The target is a heavy-metal-associated domain-containing protein from a Nitrososphaeria archaeon.

Target sequence: MVEGKARGVFRILNMDCTSCTRAISRTLYKLDGVIDVSFNYISDKIYVEYDPEKVTMDDIKKAVKKIGFKIIEF

Starting nanobody, numbered sequentially along the chain: QVQLQESGGGLVQAGGSLRLSCTYSGQTDDIVAFGWFRQAPGKERETVATIFVYHGRTQYADAVKGRFTISRDNAKDTVYLEMNSLKPEDTAVYYCASHYLDDGGNAEWNWGQGTQVTVSS

Predicted complex (target, then binder):
Amino acid sequence: MVEGKARGVFRILNMDCTSCTRAISRTLYKLDGVIDVSFNYISDKIYVEYDPEKVTMDDIKKAVKKIGFKIIEF
Amino acid sequence: QVQLQESGGGLVQAGGSLRLSCTYSGQTDDIVAFGWFRQAPGKERETVATIFVYHGRTQYADAVKGRFTISRDNAKDTVYLEMNSLKPEDTAVYYCASHYLDDGGNAEWNWGQGTQVTVSS
């Protein structure tokens, strides 16, 4: 049984808007199971710590896509 | 910015109970979680309990599960830590904290001044 913390990272297109990252952060913190969200503006990466029994990286990525951002492979 | 004001610390015998209170004020719309942290002499500050603002979920350190309860009363702008079955190893300075979104969307912990809890055997 996996303990209750996992970490993931993904990149999005056009993460050069500070109001955009705040919107992403608010959206992700509303998901049950999201523990921490952080951003690296140089690499356009989003780091998420989460409870994998409550939420998946696919759920997290879908929430970001739903508010208008494109996920890109890195 | 968010101001945090802790109260309720003190000296208590092992097996006893305390309730810590933390009132918060200021720019509270950007808080995503509240927490209680503690730091014993010679040790690193550690998370004790967290309550998430949007969905209300709580998390606890293993050492306090079943004994401590974090809660929030929105009407009073207050976060509580109910501490039961206290043990000498719970002796520490306890800090109320808010997990606050900065302008870039990163959440940072902002701590209060701390309140001493001492559990005697």
């Amino acid at each position: 049984m996996v303990e209750g913390k996992a970490r993931g990272v993904f990149r999005i297109l056009n993460m050069d808007c500070t109001s955009c990252t705040r919107a992403i952060s608010r959206t992700l913190y509303k998901l049950d199971g999201v523990i921490d969200v952080s951003f690296n503006y140089i690499s356009d990466k989003i780091y998420v710590e989460y409870d994998p029994e409550k939420v998946t990286m696919d759920d997290i990525k879908k929430a970001v896509k739903k508010i208008g951002f494109k996920i890109i492979e890195f | 910015q968010v101001q945090l004001q802790e109260s309720g610390g003190g000296l208590v015998q092992a097996g006893g109970s305390l309730r810590l209170s933390c009132t918060y004020s200021g720019q509270t719309d950007d808080i995503v979680a509240f927490g209680w942290f503690r730091q014993a002499p010679g040790k690193e500050r550690e998370t004790v309990a967290t309550i998430f603002v949007y969905h209300g979920r709580t998390q606890y350190a293993d050492a306090v599960k079943g004994r401590f309860t974090i809660s929030r009363d929105n009407a009073k702008d207050t976060v509580y830590l109910e501490m039961n079955s206290l043990k000498p190893e719970d002796t520490a300075v306890y800090y109320c904290a808010s997990h606050y979104l900065d302008d870039g969307g990163n959440a940072e912990w902002n701590w209060g001044q701390g309140t001493q809890v001492t559990v005697s055997s």

All structures and outcomes here are computed predictions of the binding interface, not measurements.

Problem: Would the H55L/Q59V variant be predicted to bind less well than the starting design?

Solution: Yes, less well. In the binder's CDR2, His55 rests against target Asp32 and Gln59 against Ile35. Both replacements are nonpolar, and the variant finds no reliable pose. Leucine may be a poor neighbor for the acidic Asp32, though either mutation could be responsible.

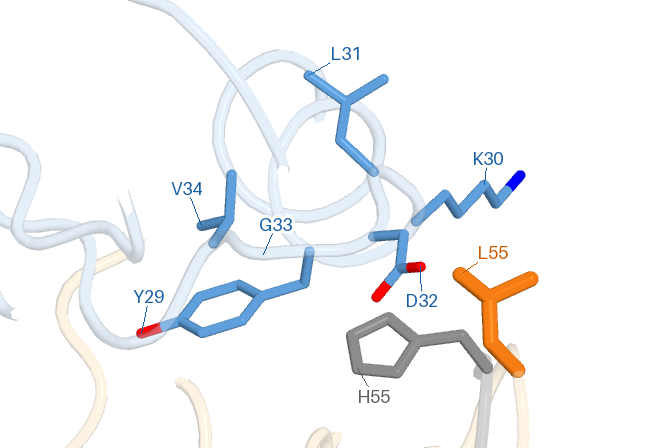
H55L near target Asp32 and Val34, with the old side chain gray, the new one orange and target residues blue. Here and below, any dashes link polar atoms that lie close in one sampled model; a bond that most other predictions lack is treated as absent in the text.

Problem: Is H55W/R57Y expected to bind less or more avidly than the working design, still the starting nanobody?

Solution: Less avidly. Binder His55 and Arg57 both meet target Asp32, the arginine through a salt bridge. Two bulky, neutral rings remove that charge pairing and may crowd the target's loop; the complex becomes uncertain.

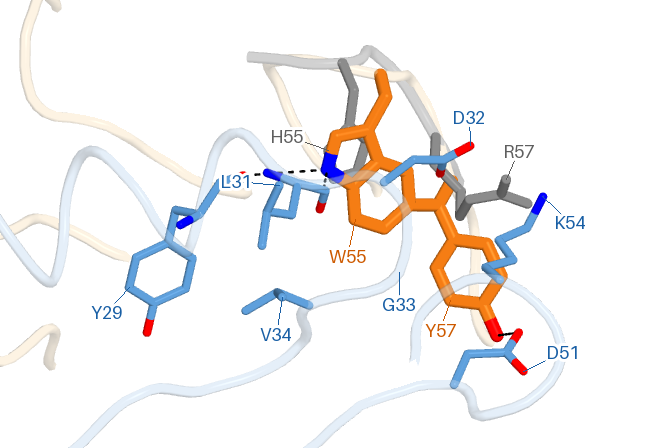
H55W/R57Y around target Asp32, Gly33 and Lys54.

Problem: In which direction does V32D/H99V push predicted binding?

Solution: Sharply downward. Binder Val32 in CDR1 lies against target Tyr29, while His99 in CDR3 hydrogen-bonds to Asp36. The mutations put a charge beside the aromatic ring and a hydrocarbon beside the acid, both plausible mismatches. No dependable pose emerges.

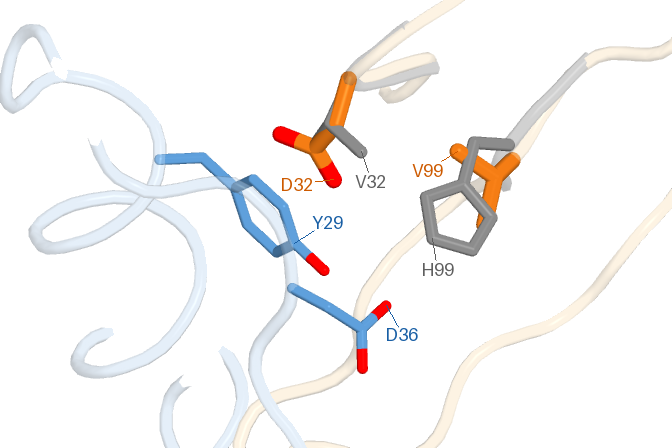
V32D/H99V laid onto the earlier pose, with target Tyr29 and Asp36.

Problem: If the binder carried G104V/A107M, would its modelled binding get stronger?

Solution: No, it would weaken greatly. In CDR3, Gly104 makes backbone hydrogen bonds to target Thr21 and Tyr41, and Ala107 only grazes Tyr29 and Val37. The variant cannot be placed with confidence. Added bulk may disturb the loop, but which position matters is unclear.

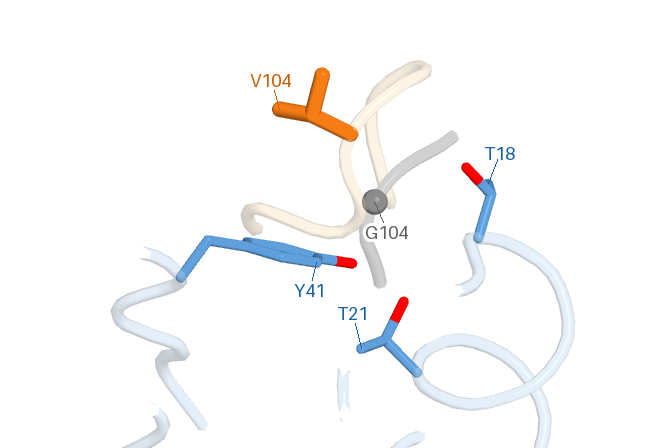
G104V beside target Thr18, Thr21 and Tyr41.

Problem: Could H99P/L101R cost the binder some of its predicted grip?

Solution: Yes, the grip loosens badly, leaving no credible pose. Proline cannot reproduce binder His99's hydrogen bond to target Asp36. Binder Leu101 sits on Ser25 and Tyr29 of the target helix, its backbone bonded to Arg22; an arginine here may be repelled by that helix's own arginines.

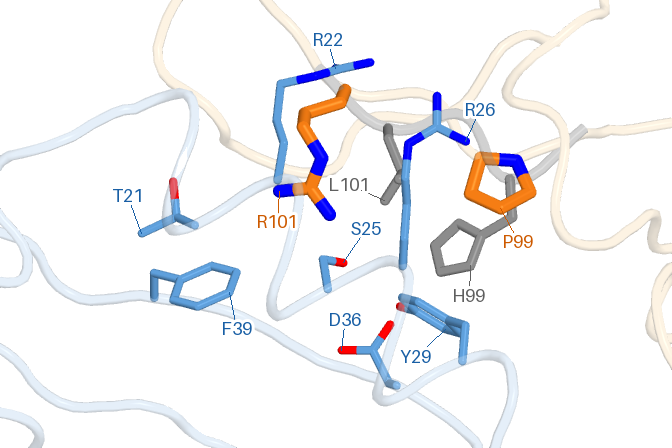
H99P/L101R laid onto the earlier pose, near target Arg22, Arg26 and Asp36.

Problem: Compared with the working design, does G104M/G105P improve computed binding?

Solution: No, it declines steeply. The binder's two glycines use their backbones to bond with target Thr21 and Tyr41 (Gly104) and Ser25 (Gly105). Proline stiffens the chain and lacks an amide hydrogen, while methionine adds bulk. Either could explain why the pose is now doubtful.

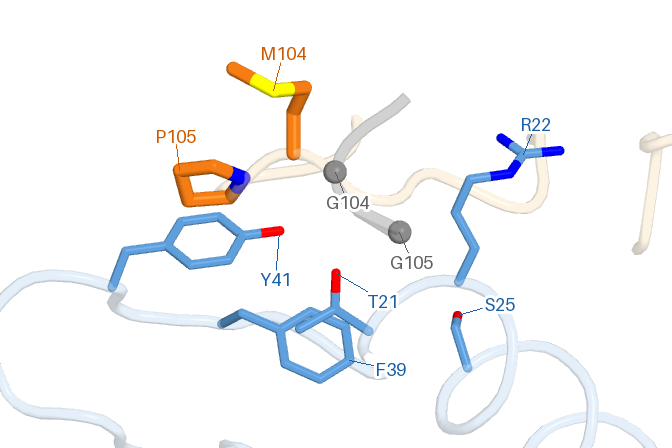
G104M/G105P laid onto the earlier pose, near target Thr21, Ser25 and Tyr41.

Problem: Would F52W/R57N be expected to bind less well than the working design?

Solution: No, it would bind better. Binder Trp52 keeps phenylalanine's contact with target Ile35 and adds a hydrogen bond to that residue's backbone, something an indole NH allows. Binder Asn57 replaces the salt bridge to Asp32 with a hydrogen bond. Their separate contributions are unknown, and both enter the working design.

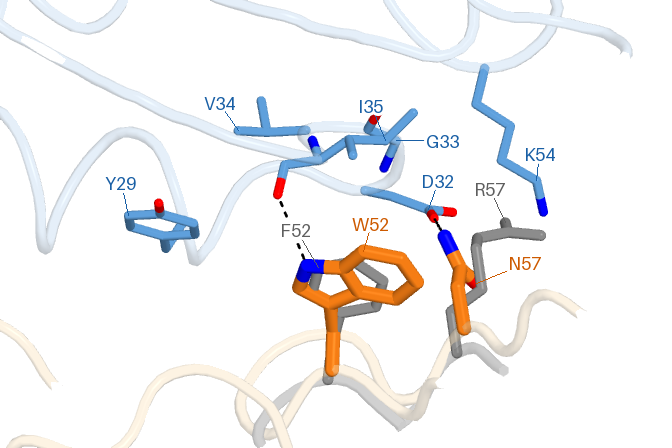
F52W/R57N beside target Asp32 and Ile35.

Problem: Is the Y54K variant predicted to bind less or more avidly?

Solution: Far less avidly. Tyr54 in the binder's CDR2 lies against target Arg26, Tyr29 and Lys30. Lysine gives up the ring and brings positive charge to an already basic patch, which probably explains the lack of a convincing pose.

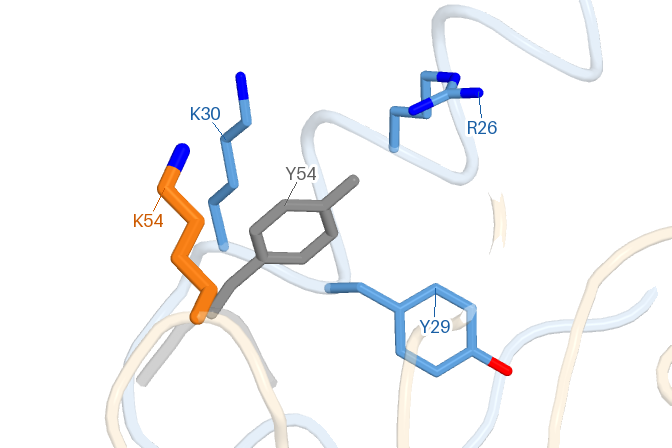
Y54K laid onto the earlier pose, facing target Arg26, Tyr29 and Lys30.

Problem: Which way does H99R move modelled binding?

Solution: Upward. Binder His99's hydrogen bond to target Asp36 becomes a salt bridge, and arginine's dependable positive charge likely suits this acidic strand residue. Nearby, binder Leu101 gains contact with Arg26, while binder Asp102 loses its backbone bond to Arg22. H99R joins the working design.

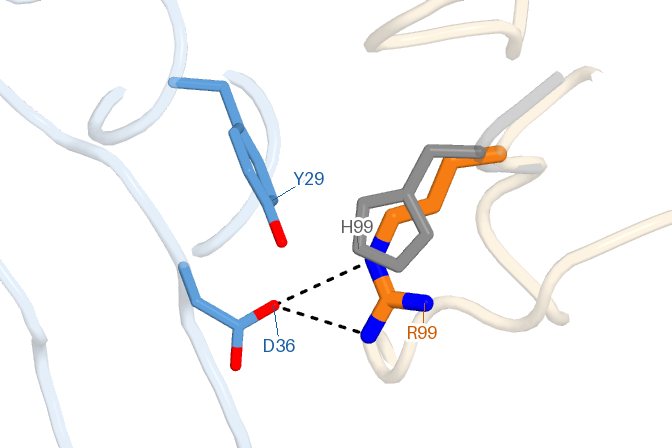
H99R with target Asp36 and Tyr29.

Problem: If the binder carried W52S/N57R, would predicted binding strengthen?

Solution: No, it would weaken considerably. Binder Trp52 covers target Ile35 and bonds to its backbone, whereas the small serine makes no lasting contact. Binder Asn57 hydrogen-bonds to target Asp32 and Lys54, but the restored arginine merely brushes Gly33, without recovering its salt bridge. Binder His55 also loses its bond to the Val34 backbone, although Leu101 gains contact with Arg22. These CDR2 contacts seem to depend on one another.

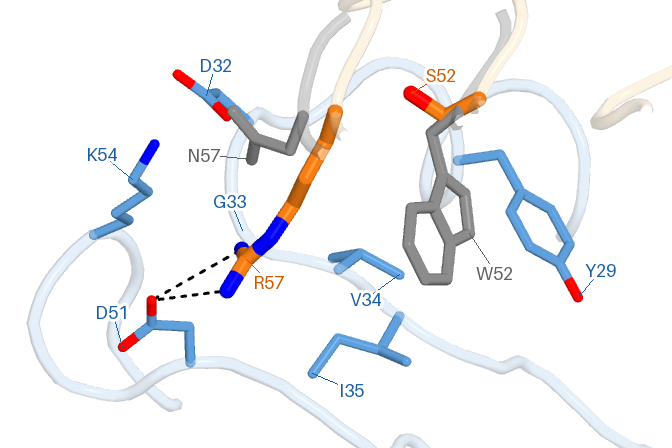
W52S/N57R near target Asp32, Gly33, Ile35 and Lys54.

Problem: Could H55D/G105E loosen the binder's computed grip?

Solution: Yes, severely, and no pose is trustworthy. Binder His55 touches target Asp32 and bonds to the Val34 backbone, so aspartate would set like charges together. Glutamate may also restrict the CDR3 turn where Gly105 bonds to target Ser25.

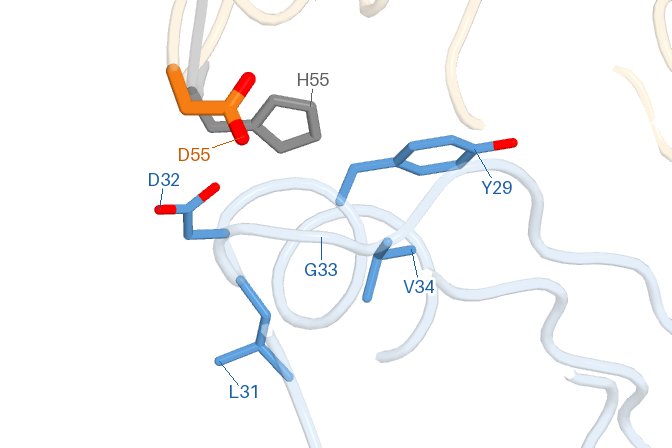
H55D laid onto the earlier pose, beside target Asp32 and Val34.

Problem: Does Y54H/G104T improve predicted binding over the working design?

Solution: No, binding is on a par. The binder's smaller His54 retains target Lys30 but loses tyrosine's contacts with Arg26 and Tyr29. Binder Thr104 keeps the backbone bond to Thr21 and now leans on Tyr41 instead of bonding to it. Glycine is therefore not essential here, though one mutation may offset the other. Neither is kept.

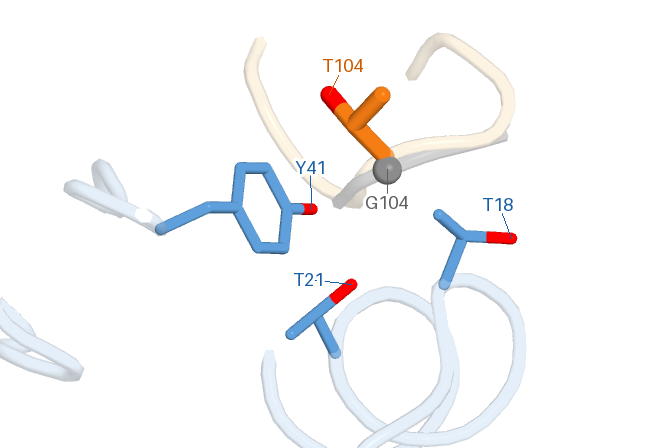
G104T beside target Thr18, Thr21 and Tyr41.

Problem: Would V32W/L101I be predicted to bind less well?

Solution: Yes, much less well. Binder Val32 and Leu101 both press on target Tyr29, and Leu101 also on Arg26. Tryptophan is far larger and isoleucine branches closer to the backbone. The pose becomes unreliable, suggesting that shape matters here as well as hydrophobicity.

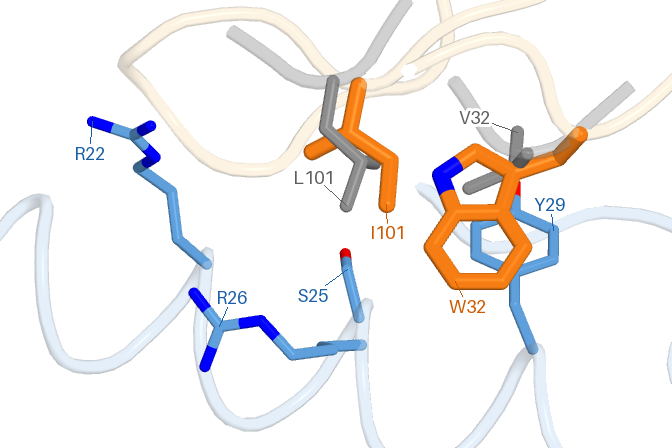
V32W/L101I near target Ser25, Arg26 and Tyr29.

Problem: Is H55E/L101F expected to bind less or more avidly?

Solution: Much less avidly, with no well-defined complex. Glutamate replaces binder His55's ring with an acid next to target Asp32. Phenylalanine may be too broad for binder Leu101's place against Arg26 and Tyr29. The two effects cannot be separated.

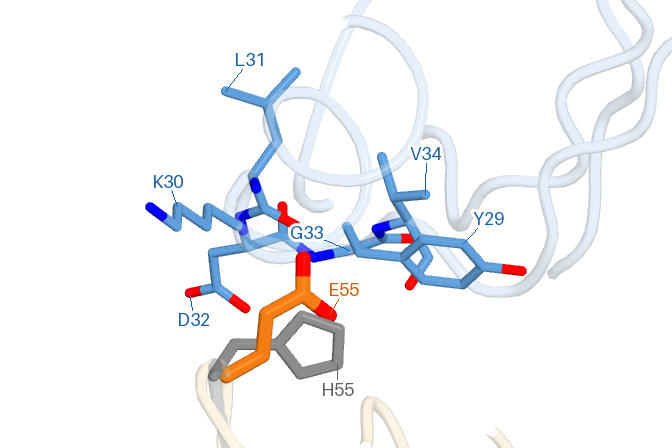
H55E laid onto the earlier pose, beside target Asp32 and Val34.

Problem: In which direction does D30S/D102G push computed binding?

Solution: Upward. In CDR1, Asp30's salt bridges to target Arg22 and Arg26 give way to a serine hydrogen bond with Arg22. Binder Gly102, like the aspartate before it, scarcely reaches Arg22, while Leu101 gains contact with Arg22 and leaves Tyr29. These contacts do not readily explain the gain, though glycine might let CDR3 settle differently. Both mutations enter the working design.

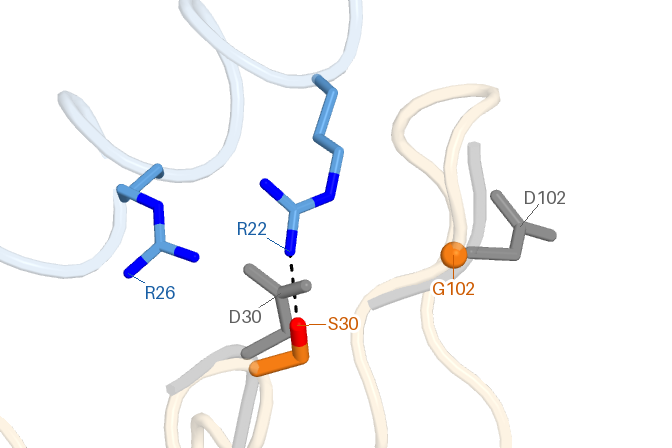
D30S/D102G with target Arg22 and Arg26.

Problem: If the binder carried L101H, would modelled binding get stronger?

Solution: No, it would weaken drastically. Binder Leu101 now nestles against target Arg22, Ser25 and Arg26. A flat, polar histidine probably fits this spot less well than leucine's branched hydrocarbon, and the variant has no secure pose.

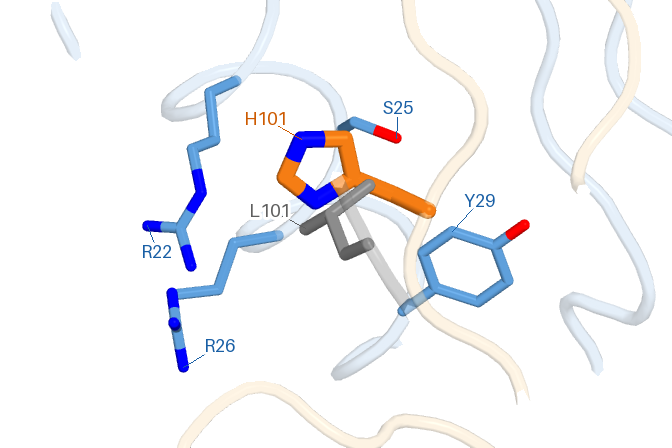
L101H laid onto the earlier pose, facing target Arg22, Ser25 and Arg26.

The best design carries D30S/F52W/R57N/H99R/D102G. It has a confidently modelled interface and is predicted to bind far better than the starting nanobody.

Final sequence: QVQLQESGGGLVQAGGSLRLSCTYSGQTDSIVAFGWFRQAPGKERETVATIWVYHGNTQYADAVKGRFTISRDNAKDTVYLEMNSLKPEDTAVYYCASRYLGDGGNAEWNWGQGTQVTVSS

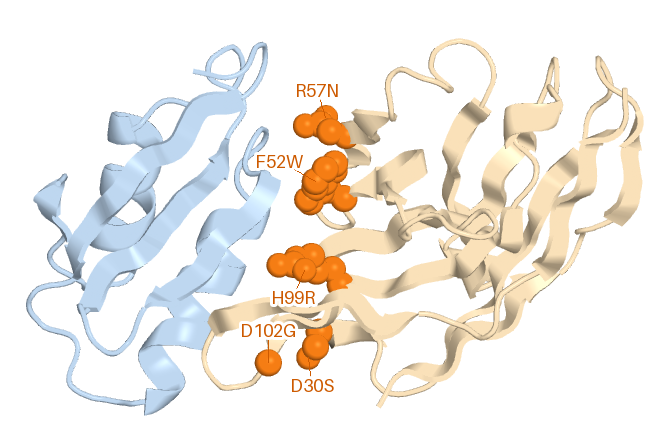
The final complex, with the target pale blue, the binder pale orange and side chains that differ from the start as orange spheres.

Along the target's strand and neighboring loop, the predictions favor a binder with positively charged Arg99 facing Asp36, a large hydrogen-bonding Trp52 on Ile35, and polar His55 and Asn57 around Asp32. Against the target helix, they favor compact Val32 on Tyr29, an aromatic ring at binder position 54, and leucine at 101. Ser30 and Gly102 are favored as a pair near target Arg22. The binder's Gly104, Gly105 and Asn106 supply hydrogen bonds to target Thr21, Tyr41, Ser25 and Phe39, with threonine tolerated at 104 alongside His54.

The clearest things to avoid are lysine at binder position 54 and histidine at 101, each tested alone. Paired mutations also caution, less directly, against acidic or bulky hydrophobic residues at 55, other replacements for Leu101, changes to Val32 or Gly105, a small residue at 52, and nonpolar residues at 99.